The target was a thioredoxin domain-containing protein from unclassified Candidatus Altiarchaeales, and the sequence shown may be one domain of it.

Target sequence: MMKILVFVGSHCPHCPAAVKVVKDVSGEYRKYGVTFEKIRTRTPEGKKLSGNYGISAVPTIIILDKKGNESKRITGAPKESSLKSDIEEILGIKKKSFFDRILGR

Starting binder: MKFPKPKKLKSIEDVSAVMDEAIEALRQGEVSEEIFDYVLDLFDLYQDFLVENDGENREEYEQAYLYYWRELSYYLGGYYYYYYYYYQ

Computed backbone of the complex, before any changes:
């Protein structure tokens, strides 16, 4: 199961948009075992997790692989297309290029 | 300061109404750590309602969030500067 952590602050102008992008994209990949969790940095648990991952700005997105290891870090609100590409690469389902298909790779 | 407990706010509209009242209180000089902490709770609650909002008005609510962010930046900026500088 891949989990995407979204670290957010309370007074954070880009955090709502980041959460929406992560929610929508993770929902599209739910059948591949992708989930997300919003982490509020000012809570006791959020402060602990922020320290563990070295979070210095919000929003920050951390993509964890199936073993719980950090595979990708995105600072700021992610672009939907970039997040999808990152997920597919980590899952091993990234689309082959035209030349890959022609050469049978 | 007498504001409703966050748990009594059931919608983005409820949060917005109380946010408007908090802004007015700040404009009248009612400045305290209590009201700033409460405003941060309101932002958190607003975000919680947004996470669950799949409706056609989501973009409008996000723009209102940015409006509240801008309106409160002056007060929260001064609060964080004062707190960071004098209460380290």
């Amino acid at each position: 199961m891949m989990k995407i952590l979204v670290f957010v602050g309370s007074h954070c102008p880009h955090c709502p948009a980041a959460v929406k992008v992560v929610k929508d994209v993770s929902g599209e990949y739910r059948k591949y075992g992708v989930t997300f969790e919003k982490i509020r940095t000012r809570t006791p648990e959020g402060k602990k997790l922020s320290g563990n991952y070295g979070i210095s700005a919000v929003p920050t997105i951390i993509i964890l692989d199936k073993k719980g290891n950090e595979s990708k870090r995105i600072t700021g609100a992610p672009k939907e297309s970039s997040l999808k590409s990152d997920i597919e690469e980590i899952l091993g389902i990234k689309k082959k290029s035209f030349f890959d298909r022609i050469l049978g790779r | 300061m007498k504001f409703p407990k966050p748990k009594k706010l059931k919608s983005i509209e409820d949060v917005s109404a109380v946010m408007d009242e908090a802004i007015e209180a700040l404009r009248q000089g009612e400045v305290s750590e209590e009201i700033f902490d409460y405003v941060l709770d309101l932002f958190d609650l607003y975000q919680d309602f947004l996470v669950e909002n799949d409706g056609e008005n989501r973009e409008e609510y996000e723009q209102a969030y940015l409006y509240y962010w801008r309106e409160l930046s002056y007060y929260l900026g001064g609060y964080y500067y004062y707190y960071y500088y004098y209460y380290q």

All structures and outcomes here are predictions from computer-modelled interfaces, not measurements.

## Variant 1: Tyr65→Phe

Tyr65, in the binder's third helix, hydrogen-bonded to the backbone of target Ser10 and Cys12 and lay against Cys12, Pro13 and Pro16. With Phe in its place, the design ranked higher and became the baseline.

Phe65 gave up the hydrogen bonds but stayed on the prolines, and binder Gln47 and Val51 gained contact with target Pro16. Proline rings offer a nonpolar surface, and removing the hydroxyl probably let the binder settle more closely around it.

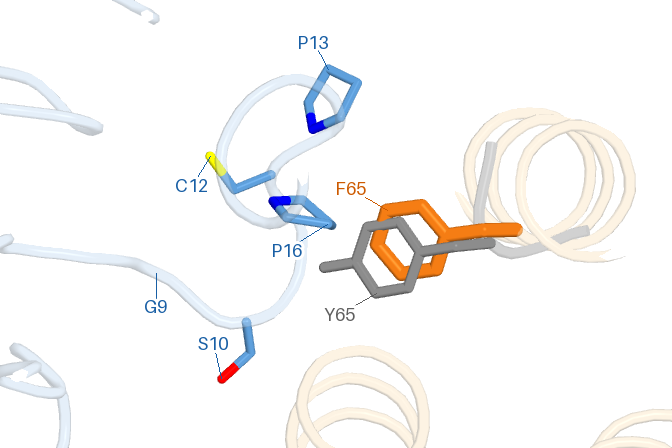
Tyr65→Phe beside target Ser10, Cys12, Pro13 and Pro16, with the old side chain in gray, the new one in orange and target residues in blue. These views use one predicted model apiece and draw its polar contacts as dashes; a bond that most other predictions lack is treated as absent in the text.

## Variant 2: Gln47→Glu

Binder Gln47, in the second helix, hydrogen-bonded to the backbone of target Gly9 and Ser10 and touched Pro16. The Glu variant ranked far worse than the baseline.

It could not be placed reliably on the target. Glu is nearly the same shape as Gln, but it is charged and cannot normally donate a hydrogen bond. The target backbone here probably needed the amide as a donor.

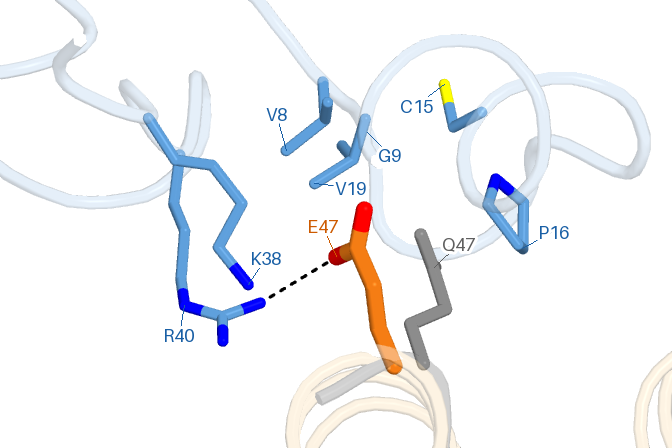
Gln47→Glu near target Gly9, Pro16, Lys38 and Arg40.

## Variant 3: Phe65→Trp

Binder Phe65 rested on target Pro13 and Pro16. Enlarging it to Trp was predicted to be damaging.

Trp65 still touched the prolines and added a hydrogen bond to the Pro13 backbone. Tyr and Trp thus each hydrogen-bonded yet ranked below Phe, suggesting that a compact, wholly nonpolar ring fitted best.

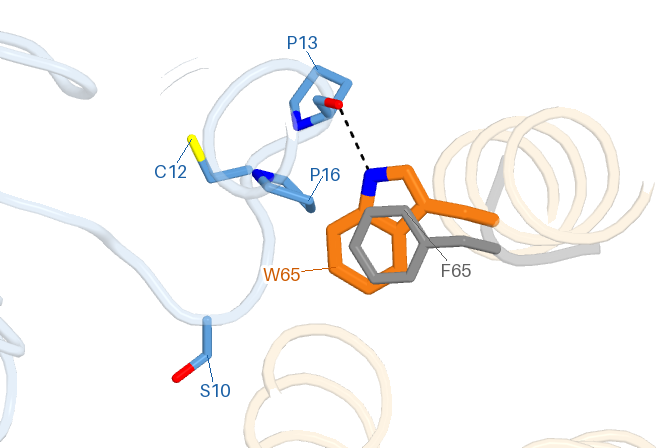
Phe65→Trp next to target Pro13 and Pro16.

## Variant 4: Asp44→Leu

In the binder's second helix, Asp44 hydrogen-bonded to target Ser10, lay against Ser10 and Arg40, and formed salt bridges with Arg40 and Arg42. Leu lowered the ranking sharply.

No dependable binding arrangement emerged. Leu branches like Asp but can neither pair with arginine nor hydrogen-bond through its side chain, so it probably left this positive patch without its partner.

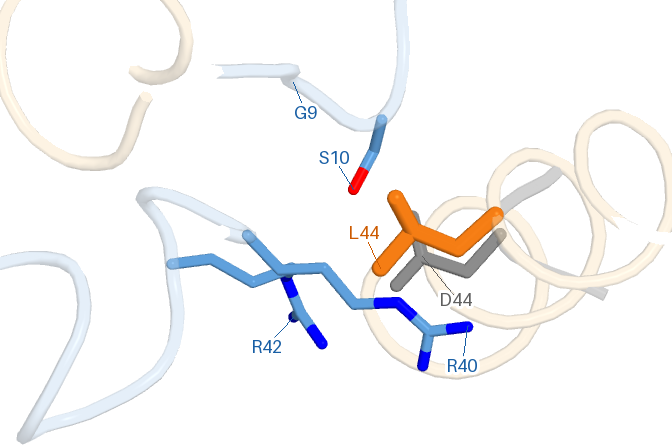
Asp44→Leu among target Ser10, Arg40 and Arg42.

## Variant 5: Asp48→Glu

One helical turn along, binder Asp48 formed salt bridges with target Lys38 and Arg40. Lengthening it to Glu gave a design that ranked worse.

Glu48 paired only with Arg40. Binder Asp37 gained a backbone hydrogen bond with target Arg42, but binder Asp44 lost its packing on Arg40, and binder Val51 left Pro16 and Val19. The charge was unchanged, so the extra methylene probably misplaced the carboxylate and disturbed its neighbors.

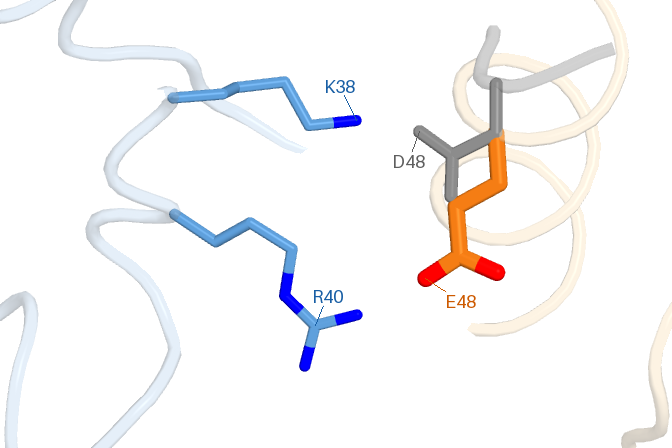
Asp48→Glu facing target Lys38 and Arg40.

## Variant 6: Leu76→Val

Leu76, in the binder's third helix, leaned on target His11. The change to Val was predicted to be tolerated, ranking about level with the baseline, and was not carried forward.

Val76 had no lasting contact with the target, but binder Leu72 now touched His11. That neighbor may have made up for the shorter side chain.

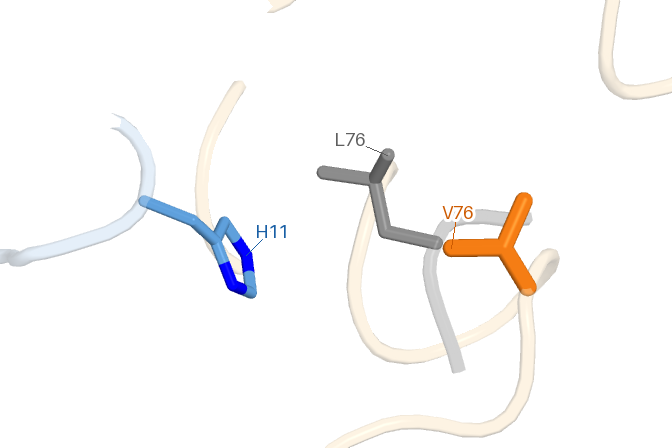
Leu76→Val near target His11.

## Variant 7: Leu66→Ala

Binder Leu66, next to Phe65, sat against target Pro13. Trimmed to Ala, it gave a lower-ranking design.

Ala66 made no consistent contact, and the binder shifted on the target. Binder Phe43 left target His11, binder Glu52 lost its salt bridge to Lys23, and binder Asp54 merely touched Lys20 instead of pairing with its charge. These distant changes suggest that Leu66 helped set the position of the whole binder.

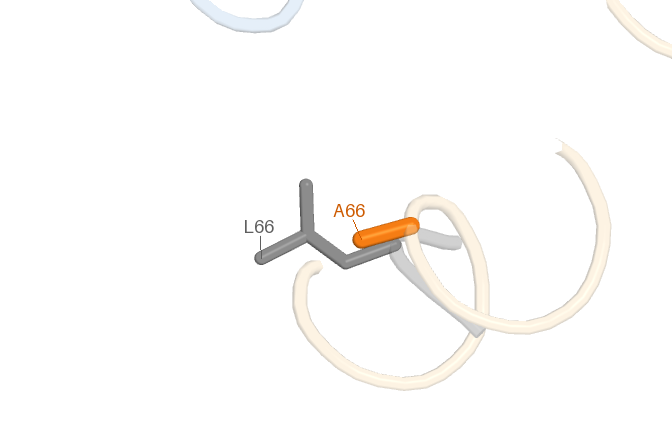
Leu66→Ala, with the old binder superimposed on the new pose and no target residue close enough to draw.

## Variant 8: Val51→Ala

Val51, late in the binder's second helix, contacted target Pro16 and Val19. Ala left the ranking essentially unchanged, and the baseline kept Val.

Ala51 lost that packing, and binder Gln47 also came off Pro16. In exchange, Ala51 made a backbone hydrogen bond with target Lys23, and binder Arg58 hydrogen-bonded to the Pro16 backbone. The gains may have offset the losses.

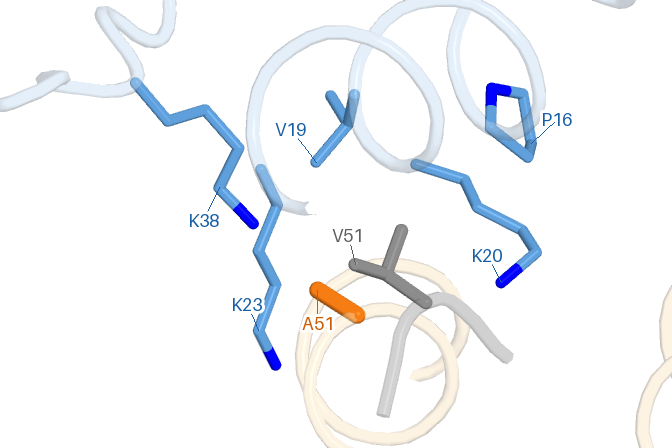
Val51→Ala near target Pro16, Val19 and Lys23.

## Variant 9: Phe43→Tyr

The ring of binder Phe43, in the second helix, lay against target Ser10 and His11. The Tyr version ranked worse.

Tyr43 touched the same residues, so the contacts did not explain the drop. One possibility is that the hydroxyl was partly shielded from water without finding a partner on the target.

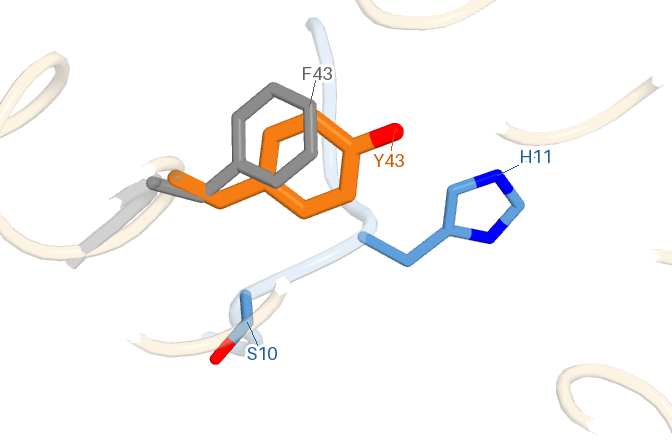
Phe43→Tyr beside target Ser10 and His11.

## Variant 10: Asp48→Leu

This replacement put Leu in place of binder Asp48, the salt-bridge partner of target Lys38 and Arg40. It was predicted to be severely damaging.

The model found no convincing position for the binder. Glu had kept the charge and cost less, which suggests that these basic target residues needed an acid above all, and preferably a short one.

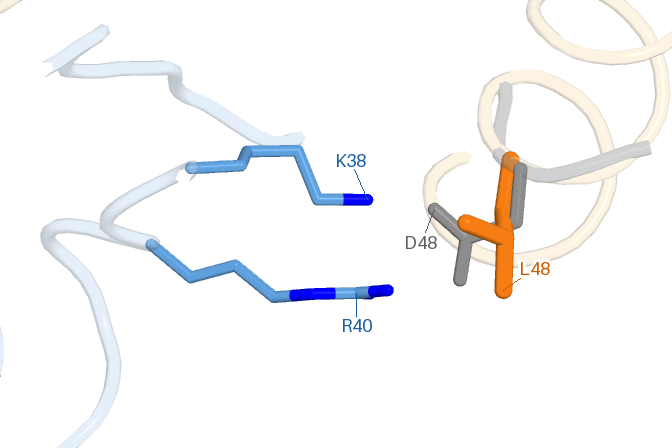
Asp48→Leu near target Lys38 and Arg40, with the variant superimposed on the earlier design's pose.

## Variant 11: Leu40→Asp

Binder Leu40, in the second helix, nestled against target Ser10 and Arg42. Asp at this position ranked below the baseline.

Asp40 stayed on Ser10 and hydrogen-bonded to target His11, but made no salt bridge with Arg42. Binder Trp69 lost its backbone hydrogen bond with His11, and binder Ser73 lost its bond to the same residue. Farther off, binder Val51 traded its Pro16 contact for a backbone hydrogen bond with Lys23, and binder Arg58 bonded to the Pro16 backbone. The acid probably competed for His11 while sacrificing nonpolar contact with Arg42.

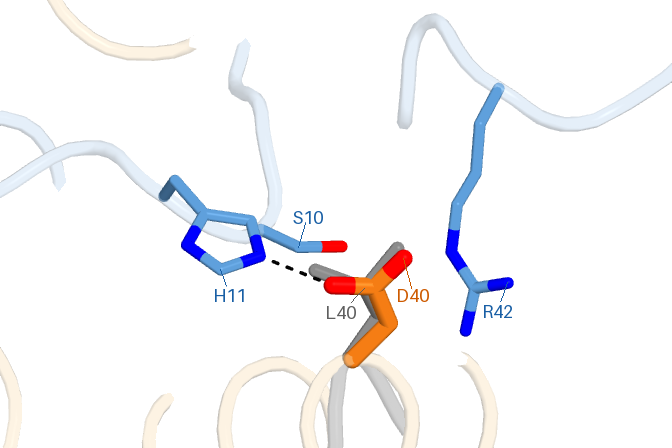
Leu40→Asp among target Ser10, His11 and Arg42.

## Variant 12: Asp41→Trp

Next along the helix, binder Asp41 formed a salt bridge with target Arg42. Replacing it with Trp was predicted to be tolerated, with no clear gain or loss, and the baseline kept Asp.

Trp41 only grazed Arg42. The lost salt bridge evidently added little, perhaps because it was exposed to water and binder Asp44 already paired with that arginine.

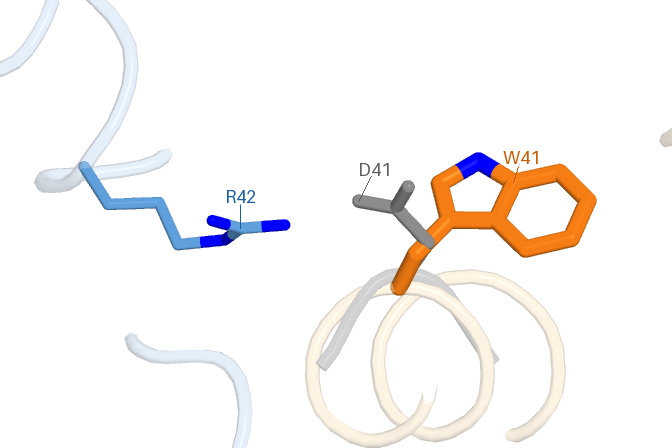
Asp41→Trp beside target Arg42.

## Variant 13: Asp44→Gly

Gly removed the side chain through which binder Asp44 engaged target Ser10, Arg40 and Arg42. The variant ranked much lower.

As with Leu, the binder's placement was uncertain. Gly can weaken a helix, but helix-friendly Leu had also ranked far lower, so the missing carboxylate was the likelier common cause.

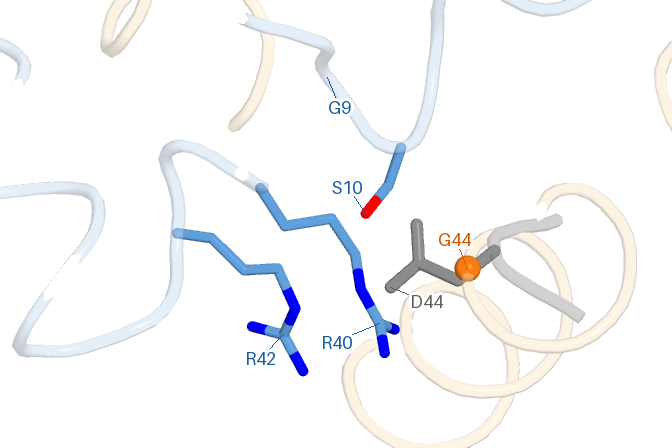
Asp44→Gly near target Ser10, Arg40 and Arg42.

## Variant 14: Asp48→Ala

Here binder Asp48, paired with target Lys38 and Arg40, was cut back to Ala. The result ranked far below the baseline.

Again no trustworthy complex was predicted. Small Ala and bulky Leu had similar effects, which pointed to lost charge rather than crowding.

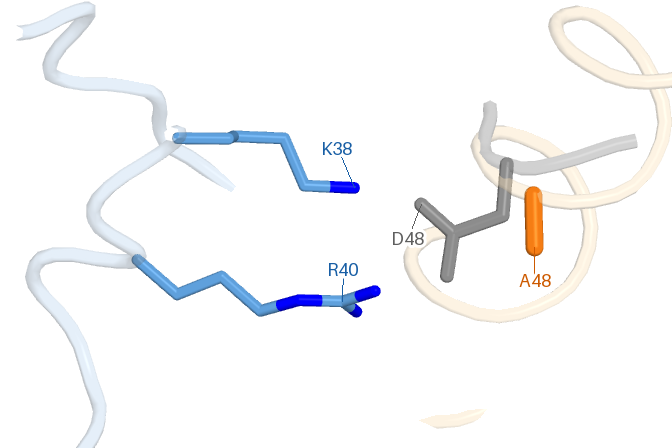
Asp48→Ala near target Lys38 and Arg40, with the variant superimposed on the earlier design's pose.

## Variant 15: Glu62→Tyr

Glu62, in the binder's third helix, had no persistent contact with the target. Tyr was predicted to be advantageous, and this variant, which retained Phe65, became the baseline.

Tyr62 hydrogen-bonded to the backbone of target Pro13. Its hydroxyl could donate a bond that Glu could not, and it probably helped because it added a contact without displacing the existing ones.

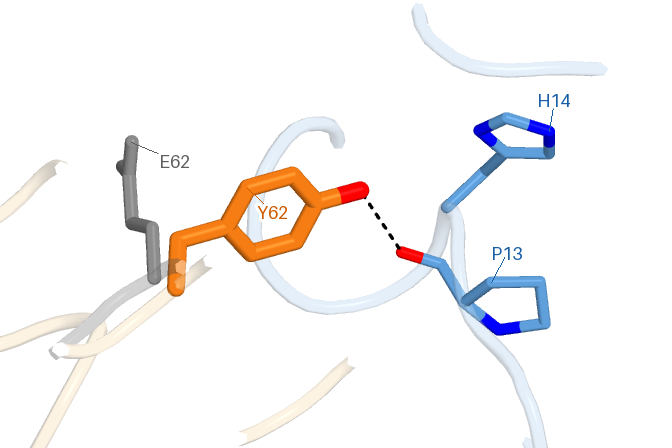
Glu62→Tyr near target Pro13 and His14.

## Variant 16: Gln47→Glu

Glu was tried again, now alongside Tyr62, in place of the binder Gln47 that bonded to the backbone of target Gly9 and Ser10 and touched Pro16. It ranked far worse than the new baseline.

This time the contacts could be read. Glu47 stayed on Pro16 and formed salt bridges with target Lys38 and Arg40, but lost the backbone hydrogen bonds. Binder Asp44 gained a backbone hydrogen bond with Arg40, while binder Val51 left Pro16. The new salt bridges, to residues already served by binder Asp48, apparently could not make up for the amide.

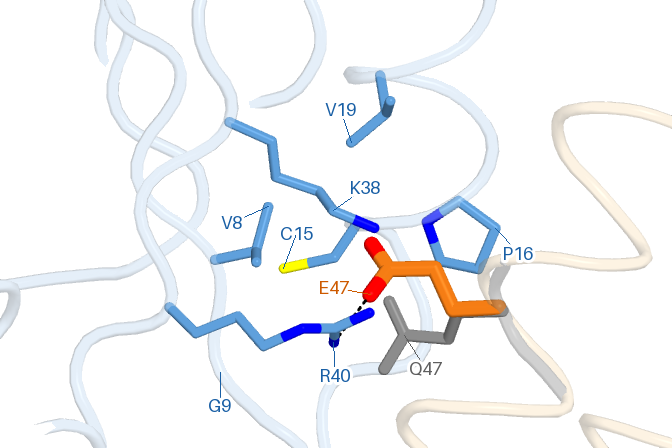
Gln47→Glu amid target Gly9, Pro16, Lys38 and Arg40.

## Variant 17: Tyr82→Glu

Binder Tyr82, in the tyrosine-rich end of the third helix, made no regular contact with the target. With Glu there the design ranked better, and the replacement was kept.

Glu82 did not engage the target either, and the only contact change was that binder Asp44 no longer packed against target Ser10. The contacts did not explain the gain, though a charged residue may have suited this position better than another aromatic ring.

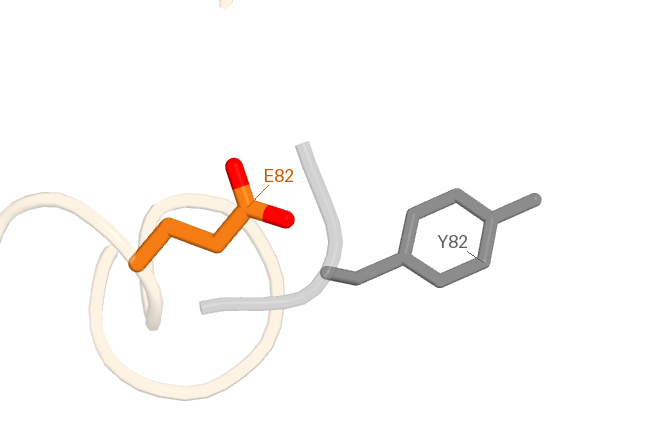
Tyr82→Glu, with the old binder superimposed on the new pose and no target residue close enough to draw.

## The final design and what the target favors

The best design carried Tyr65→Phe, Glu62→Tyr and Tyr82→Glu. It ranked far above the starting binder, and its interface was predicted with confidence.

Final binder: MKFPKPKKLKSIEDVSAVMDEAIEALRQGEVSEEIFDYVLDLFDLYQDFLVENDGENREEYYQAFLYYWRELSYYLGGYYYEYYYYYQ

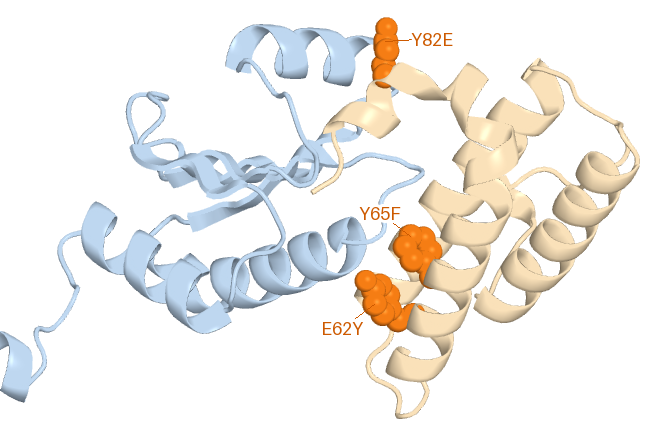
The final complex, with the target in pale blue, the binder in pale orange and side chains that differ from the start as orange spheres.

In this model the binder's far end also reached the target: binder Tyr80 met Ser10, His11 and Arg42, binder Tyr86 met Ala57 and Val58, binder Tyr87 met His11 through Pro13 and Val58, and binder Gln88 met Thr75 and Gly76. None of these was varied, nor were binder Trp69 and Ser73 at target His11, so their importance remained untested.

The predictions favored a precise polar core on the binder's second helix: Asp44 facing target Ser10, Arg40 and Arg42, Asp48 facing Lys38 and Arg40, and a neutral Gln47 bonding to the Gly9 and Ser10 backbone. Around it they favored nonpolar side chains, with binder Phe65 and Leu66 on the target's Pro13 and Pro16 patch, Phe43 on Ser10 and His11, and Leu40 on Ser10 and Arg42. Binder Tyr62 supplied a useful donor to the Pro13 backbone, and Glu was preferred to Tyr at 82. Binder positions 41, 51 and 76 tolerated the replacements tried.

Above all, the predictions argued against removing the acid at binder position 44 or 48, or introducing one at 47. They also disfavored a longer acid at 48, Asp at 40, Ala at 66, Tyr at 43, and Tyr or Trp at 65. An extra hydrogen bond or salt bridge was no guarantee of a better ranking, especially when it came at the expense of existing contacts.